Scientist: How does a small helical protein grip a site made of aromatic rings, prolines, glycine-rich loops and an arginine? That is the problem posed by this LGFP repeat-containing protein from Microbacterium.

The target sequence is SAGPYRANYLAAGGPSGPWGWPTGAAACRLAGGGCTMSFQAGVVAWSTATGSVLIPQILATEWTRRGATDSALGYPTAPATVSGTVTTQRFQNGTLAYDASTKTYS

The starting minibinder, 69 residues long, is MSKEIRELVNFIKEKAGVMPYSELRREINKMLEKIVEKAGLSDDEFMDLVKDARDLVQKKRKEAAKKKQ

The two are predicted to dock like this:
């Protein structure tokens, strides 16, 4: 019985992979019917529409401040990317970016 | 407790304090894959096992670090 994390965590490399060790419990009563779970590298968010997607900790902090799965952004839909000093990630309803040079979110 | 889970626990007890961390994590991942294949764990049971493994690894590596002081 595959749940949202077992198969995806192992496929991503498990403890040796980019998520690292889990650091919190899964929370699955969130808006949109999905789940989040904290790992060393950030927060993994899952829904049936989006699958499991890692939000790197620097973006996860701001996403959580905005309301996480209840935020206007919703669930992440693609891996984060880095261009120069800017880390950007697509979500269901927009993007979230962090610029390390200015230490600002957009 | 399945045989595969006992093997994981014993492996961590024996190796976590002496094996390089990257190699340790790769071996644990292989053992977790075998457990999933053989044991039929629910998602919650699997993630609890991973957390238990994390805690045991941390414990054994802290113990090993203290012995070297």
């Amino acid at each position: 019985s595959a749940g949202p994390y077992r198969a995806n965590y192992l496929a991503a490399g498990g403890p040796s992979g980019p998520w690292g060790w889990p650091t919190g419990a899964a929370a699955c009563r969130l808006a949109g019917g999905g789940c989040t779970m904290s790992f060393q590298a950030g927060v993994v968010a899952w829904s049936t529409a989006t699958g499991s997607v890692l939000i790197p900790q620097i973006l996860a902090t701001e996403w959580t401040r905005r309301g996480a799965t209840d935020s206007a952004l919703g669930y992440p839909t693609a891996p984060a990317t880095v261009s120069g000093t800017v880390t950007t990630q697509r979500f269901q309803n927009g993007t979230l970016a962090y610029d390390a040079s200015t230490k600002t979110y957009s | 407790m399945s045989k595969e889970i006992r093997e994981l626990v014993n492996f961590i007890k024996e190796k976590a304090g002496v094996m390089p961390y990257s190699e340790l994590r790769r071996e644990i991942n292989k053992m977790l894959e075998k457990i999933v294949e053989k044991a039929g764990l629910s998602d919650d049971e699997f993630m609890d096992l991973v957390k238990d493994a994390r805690d045991l690894v941390q414990k054994k590596r802290k113990e090993a670090a203290k012995k070297k002081q």

Colleague: Its second and third helices face the site. All the structures and outcomes here are computed, so treat them as plausible predictions that no experiment has checked.

Scientist: Take I28L. Binder Ile28, in the second helix, rests against target Trp21.

Colleague: That variant is inferior by the score to the starting design, our reference. Leucine still reaches Trp21, and binder Asp43 gains a hydrogen bond to the target's Tyr5 backbone, but binder Ala53 loses Trp21. Isoleucine's branching may fit better beside the ring.

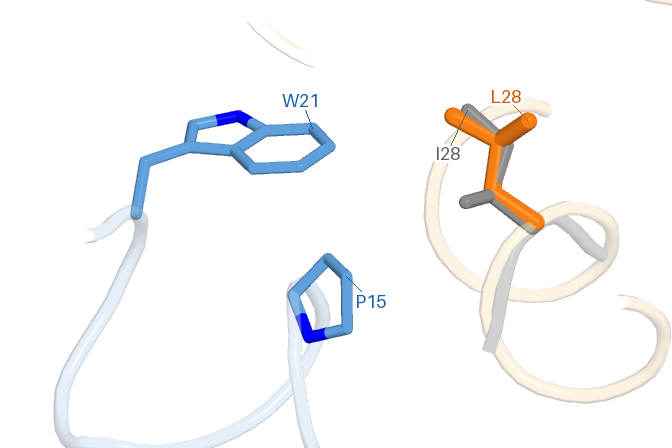
I28L near target Pro15 and Trp21, with the old side chain gray, the new one orange and target residues blue. Throughout, dashed lines are the polar contacts of just the one model drawn; the text goes by what most predictions agree on, which may be fewer bonds.

Scientist: What about R25S? Binder Arg25 lies across target Pro15 and Ser16.

Colleague: By the score, it is inferior. Serine touches the same residues, so the contacts don't explain why, though a longer side chain may cover this loop better.

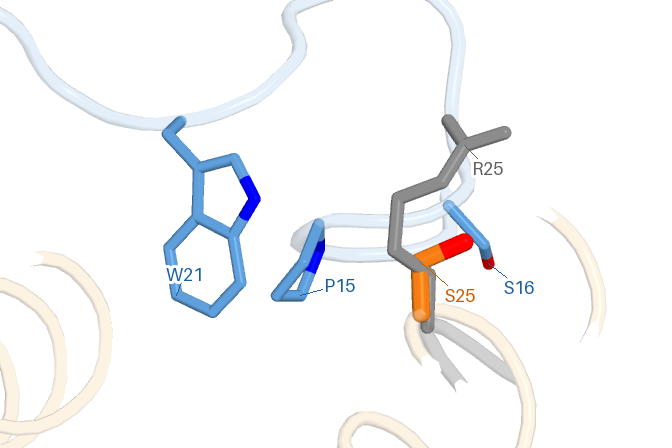
R25S with target Pro15, Ser16 and Trp21.

Scientist: And L32N, where the binder's leucine meets target Pro15?

Colleague: It comes out inferior by the score. Asparagine only grazes target Leu10 and Pro15, although binder Asn29 picks up target Gly13. A polar amide is probably a poor partner for the nonpolar proline ring.

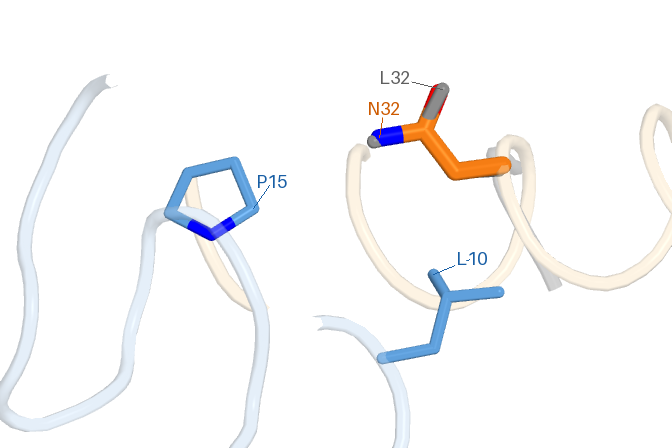
L32N beside target Leu10 and Pro15.

Scientist: In the binder's third helix, Val50 sits against target Tyr9, Trp21 and Pro22. What does V50K do?

Colleague: It is far inferior by the score, and the binder can't be placed reliably. Lysine would likely push a long, charged chain among those rings, with little to replace the water it sheds.

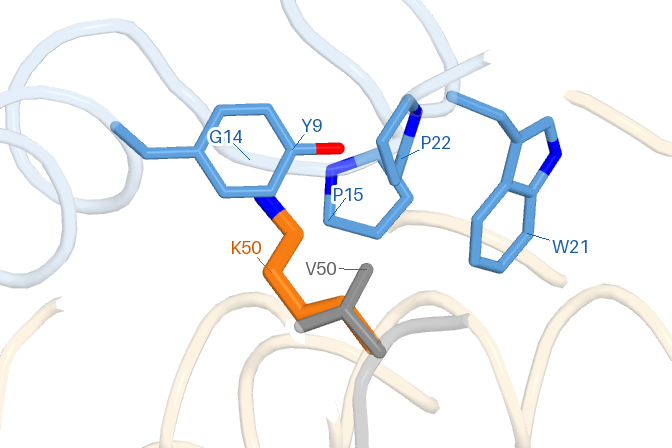
V50K laid onto the earlier design's pose, with target Tyr9, Gly14, Pro15, Trp21 and Pro22.

Scientist: Consider D43M/A53V. Binder Asp43 touches target Gly3 and Arg6, and binder Ala53 touches Trp21.

Colleague: The pair is about level by the score, so the reference stays. Met43 reaches target Tyr5, Arg6, Tyr9, Met37 and Phe39, while Val53 keeps Trp21. The binder also repositions: its Asn29 hydrogen-bonds to Trp21 and the Pro15 backbone, but its Tyr21 loses a hydrogen bond to target Trp21 and its Arg25 leaves the loop. Gains and losses may cancel.

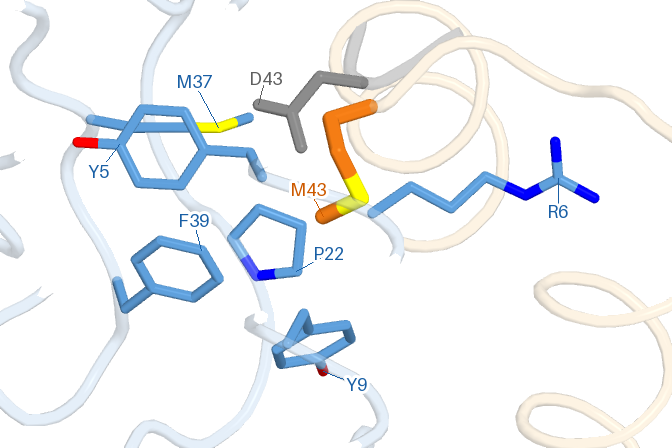
D43M with the old binder laid onto the new pose, showing target Tyr5, Arg6, Tyr9, Pro22, Met37 and Phe39.

Scientist: How does V36S fare? Binder Val36 leans on target Arg6 and Leu10.

Colleague: It is superior by the score and becomes the reference. Serine hardly reaches either residue, but binder Lys51 gains a hydrogen bond to the target's Gly24 backbone, and binder Val57 meets Trp21. Perhaps the smaller side chain lets the third helix settle closer.

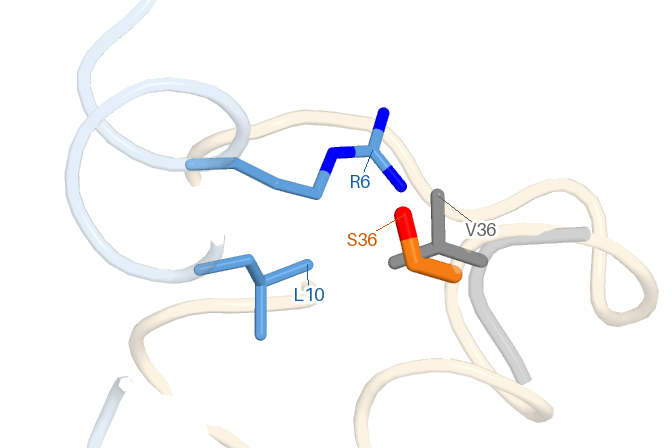
V36S next to target Arg6 and Leu10.

Scientist: From there, take L41K/A53E. Binder Leu41, in the loop between the two helices, hydrogen-bonds through its backbone to target Arg6, and Ala53 adjoins Trp21.

Colleague: The score is essentially unchanged, and neither substitution is kept. Lys41 preserves the bond, as a backbone interaction allows, while Glu53 only brushes Trp21. Binder Asp43 gains hydrogen bonds to the backbone of target Tyr5 and Arg6, and binder Val50 loses Tyr9, possibly an even trade.

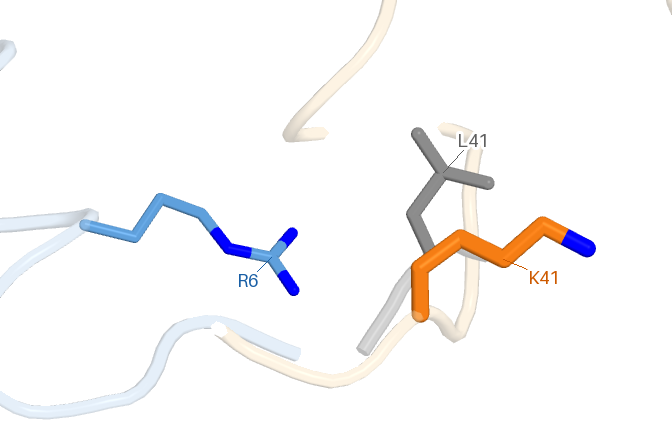
L41K beside target Arg6.

Scientist: What about R25K/K51F? In the reference, binder Arg25 covers target Pro15 and Ser16 and hydrogen-bonds to the Pro15 backbone. Binder Lys51 touches Pro22 and bonds to the Gly24 backbone.

Colleague: This variant is superior by the score, and both substitutions carry forward. The two hydrogen bonds go, but Lys25 still covers its loop, and Phe51 spreads over target Pro22, Thr23, Gly24, Ala25 and Met37. Binder Asp44 bonds to the target's Ala2 backbone, and binder Met47 trades Pro22 for Ala2. A flat ring plausibly suits that stretch of small and nonpolar residues, though neither substitution can be credited alone.

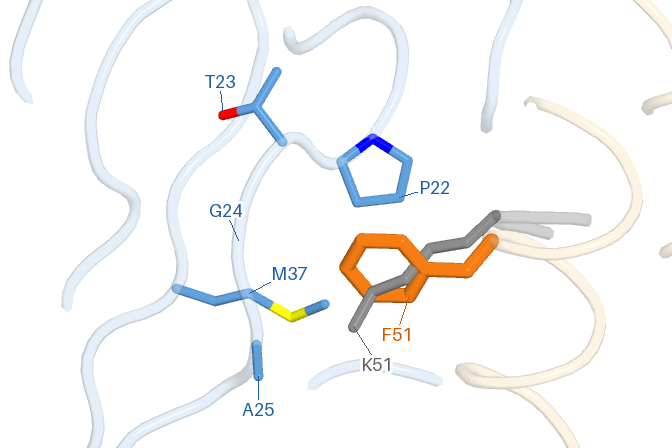
K51F with target Pro22, Thr23, Gly24, Ala25 and Met37.

Scientist: Binder Phe46 lies against target Arg6 and Leu10. What happens with F46W?

Colleague: By the score it is superior, giving a new reference. Tryptophan holds both contacts and adds target Tyr9, which binder Met47 and Val50 give up. Binder Asn29 also bonds to the target's Gly13 backbone, and binder Glu33 meets Leu10. The broader ring probably spans this face of the target helix more fully.

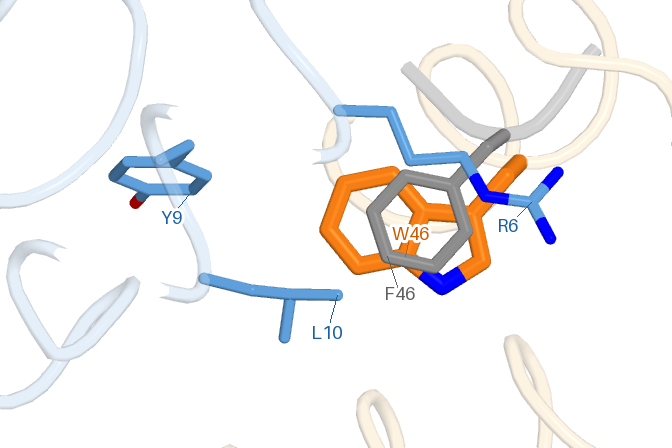
F46W against target Arg6, Tyr9 and Leu10.

Scientist: And R54L? Binder Arg54 runs along target Trp21 and hydrogen-bonds to the Pro22 backbone.

Colleague: That one is inferior by the score. Leucine keeps the Trp21 contact but cannot donate the hydrogen bond, a likely cost. Binder Phe51 gains target Thr23, while the Asn29 bond to Gly13 and the Met47 contact with Ala2 disappear.

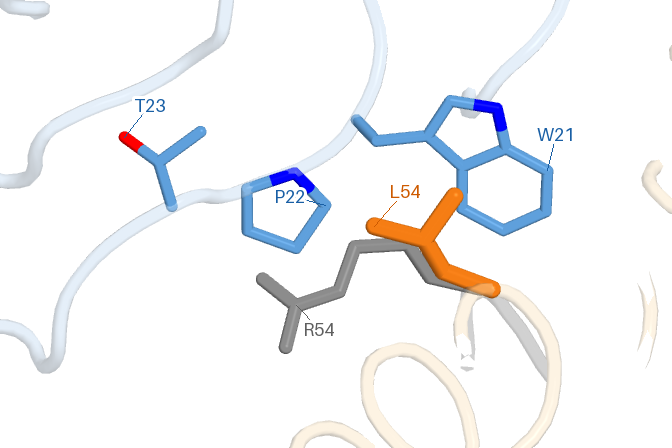
R54L near target Trp21, Pro22 and Thr23.

Scientist: Binder Asp43 now forms a salt bridge with target Arg6. What does D43N do?

Colleague: It roughly ties by the score, so aspartate stays. Asparagine still touches Arg6 without the charge pairing, which suggests that the bridge adds little to predicted binding.

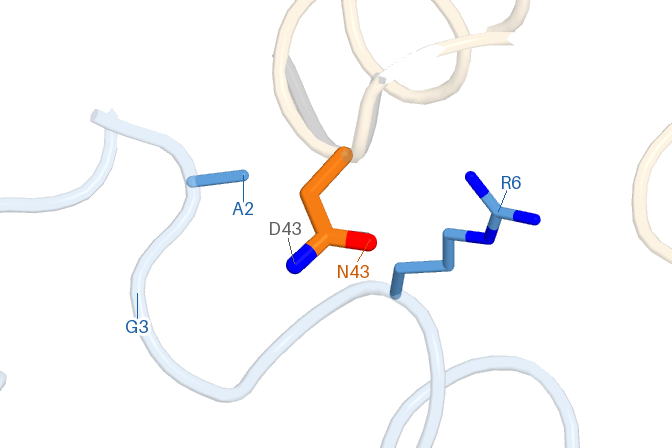
D43N with target Ala2, Gly3 and Arg6.

Scientist: Take R54Y, replacing the binder arginine that meets Trp21 and the Pro22 backbone.

Colleague: The result is inferior by the score. Tyrosine lies against Trp21 and hydrogen-bonds to target Gln40, and binder Phe51 gains Thr23. As with leucine, the bond to Pro22 is gone, so that bond, or arginine's charge, seems to matter.

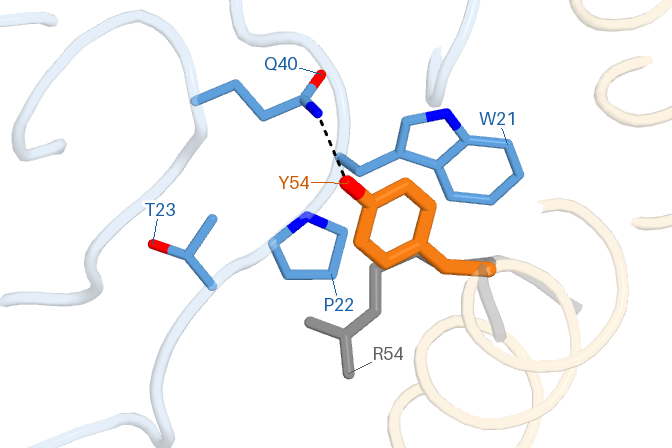
R54Y with target Trp21, Pro22, Thr23 and Gln40.

Scientist: What about I28R, at the binder isoleucine beside target Trp21?

Colleague: It is far inferior by the score, with no dependable arrangement of the complex. Arginine can stack on tryptophan, but given the leucine result, this position probably needs isoleucine's compact, nonpolar shape.

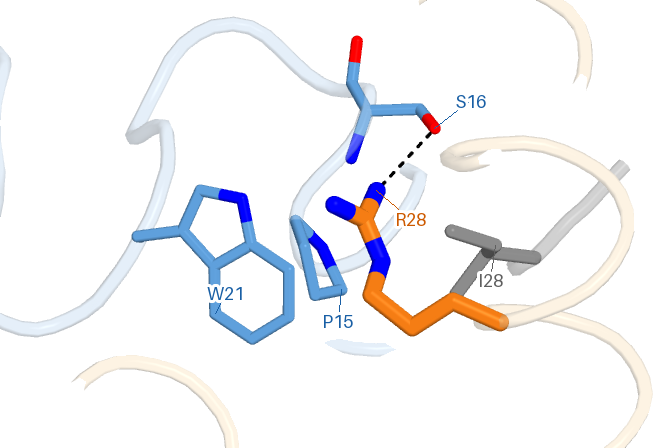
I28R near target Pro15, Ser16 and Trp21.

Scientist: Binder Ser42, in the connecting loop, only skims target Arg6. How does S42W fare?

Colleague: By the score, it is inferior. Tryptophan makes little more of Arg6, while binder Asn29 and Asp44 lose their bonds to the backbone of target Gly13 and Ala2. The bulk may disturb the binder's seating without adding useful contact.

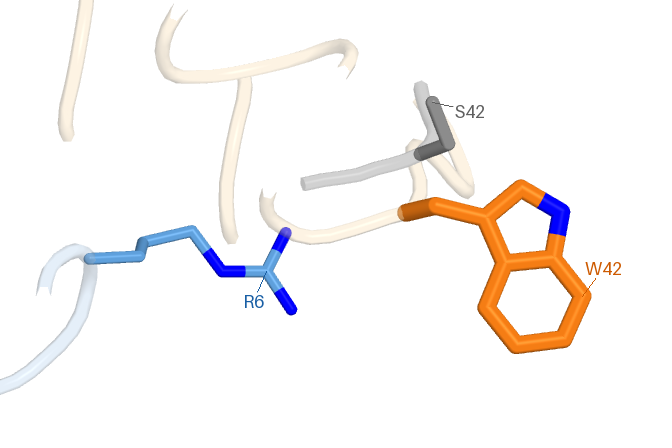
S42W beside target Arg6.

Scientist: Consider W46I/R54S. Binder Trp46 covers target Arg6, Tyr9 and Leu10, while Arg54 engages Trp21 and the Pro22 backbone.

Colleague: Together they are far inferior by the score. Ile46 retains only Arg6, and Ser54 only Trp21. Binder Asp43 loses its salt bridge and Asp44 leaves target Ser1 and Ala2, although binder Asn29 and Leu32 pick up Leu10. Shrinking both side chains likely loosens the third helix, but their shares can't be separated.

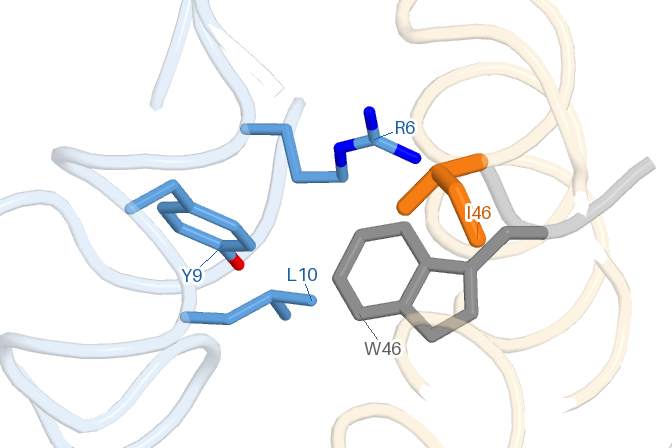
W46I with target Arg6, Tyr9 and Leu10.

Scientist: And L32W, replacing the binder leucine on target Pro15?

Colleague: It proves far inferior by the score. Tryptophan touches both Pro15 and target Trp21, but binder Val50 loses Trp21, Met47 loses Tyr5, and Asn29 switches its hydrogen bond from the Gly13 backbone to Leu10's. The ring may crowd out its neighbours. Alongside the asparagine result, that points to a medium-sized nonpolar residue here.

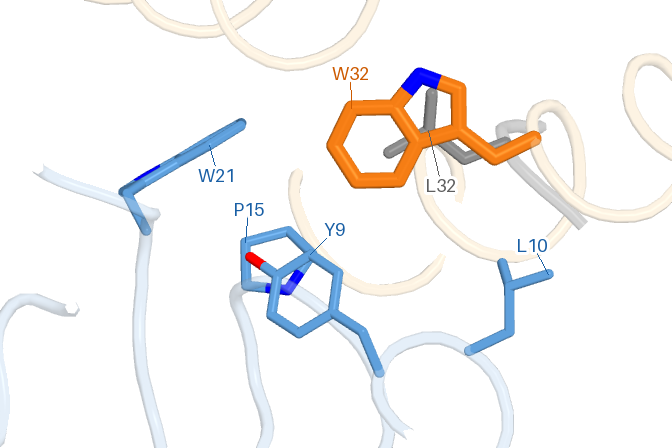
L32W with target Tyr9, Leu10, Pro15 and Trp21.

Scientist: Which design is best overall?

Colleague: The one carrying R25K/V36S/F46W/K51F. It is far superior to the start by the score, and its interface is predicted with confidence.

Its sequence is MSKEIRELVNFIKEKAGVMPYSELKREINKMLEKISEKAGLSDDEWMDLVFDARDLVQKKRKEAAKKKQ

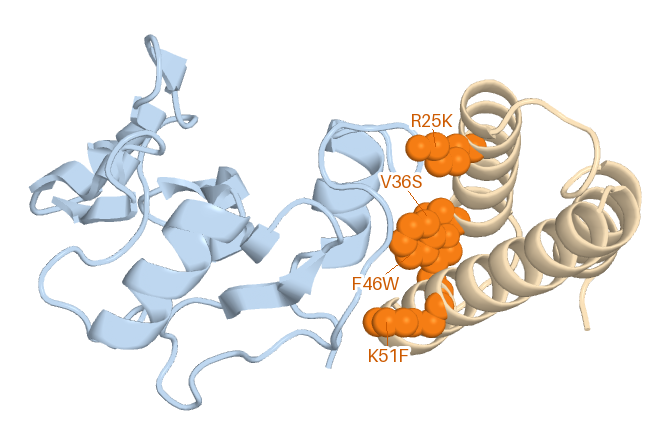
The whole final complex, with the target pale blue, the binder pale orange and the side chains that differ from the start as orange spheres.

Scientist: So what does this target want from a binder?

Colleague: The predictions favor a close, largely nonpolar fit around target Trp21 and the two prolines, supplied by binder Ile28, Leu32 and Val50. They favor a broad aromatic at binder position 46, across target Arg6, Tyr9 and Leu10, and arginine at 54, which both lies along Trp21 and bonds to the Pro22 backbone. Small serine is preferred to valine at 36. A long side chain at 25 and phenylalanine at 51 also look suitable, though Lys25 and Phe51 appear only together.

Binder positions 41, 43 and 53 seem more forgiving, with the evidence for 41 and 53 coming from paired substitutions. The predictions argue against long, positively charged side chains at 28 and 50, a polar amide or bulky ring at 32, tryptophan at 42, and giving up the arginine at 54.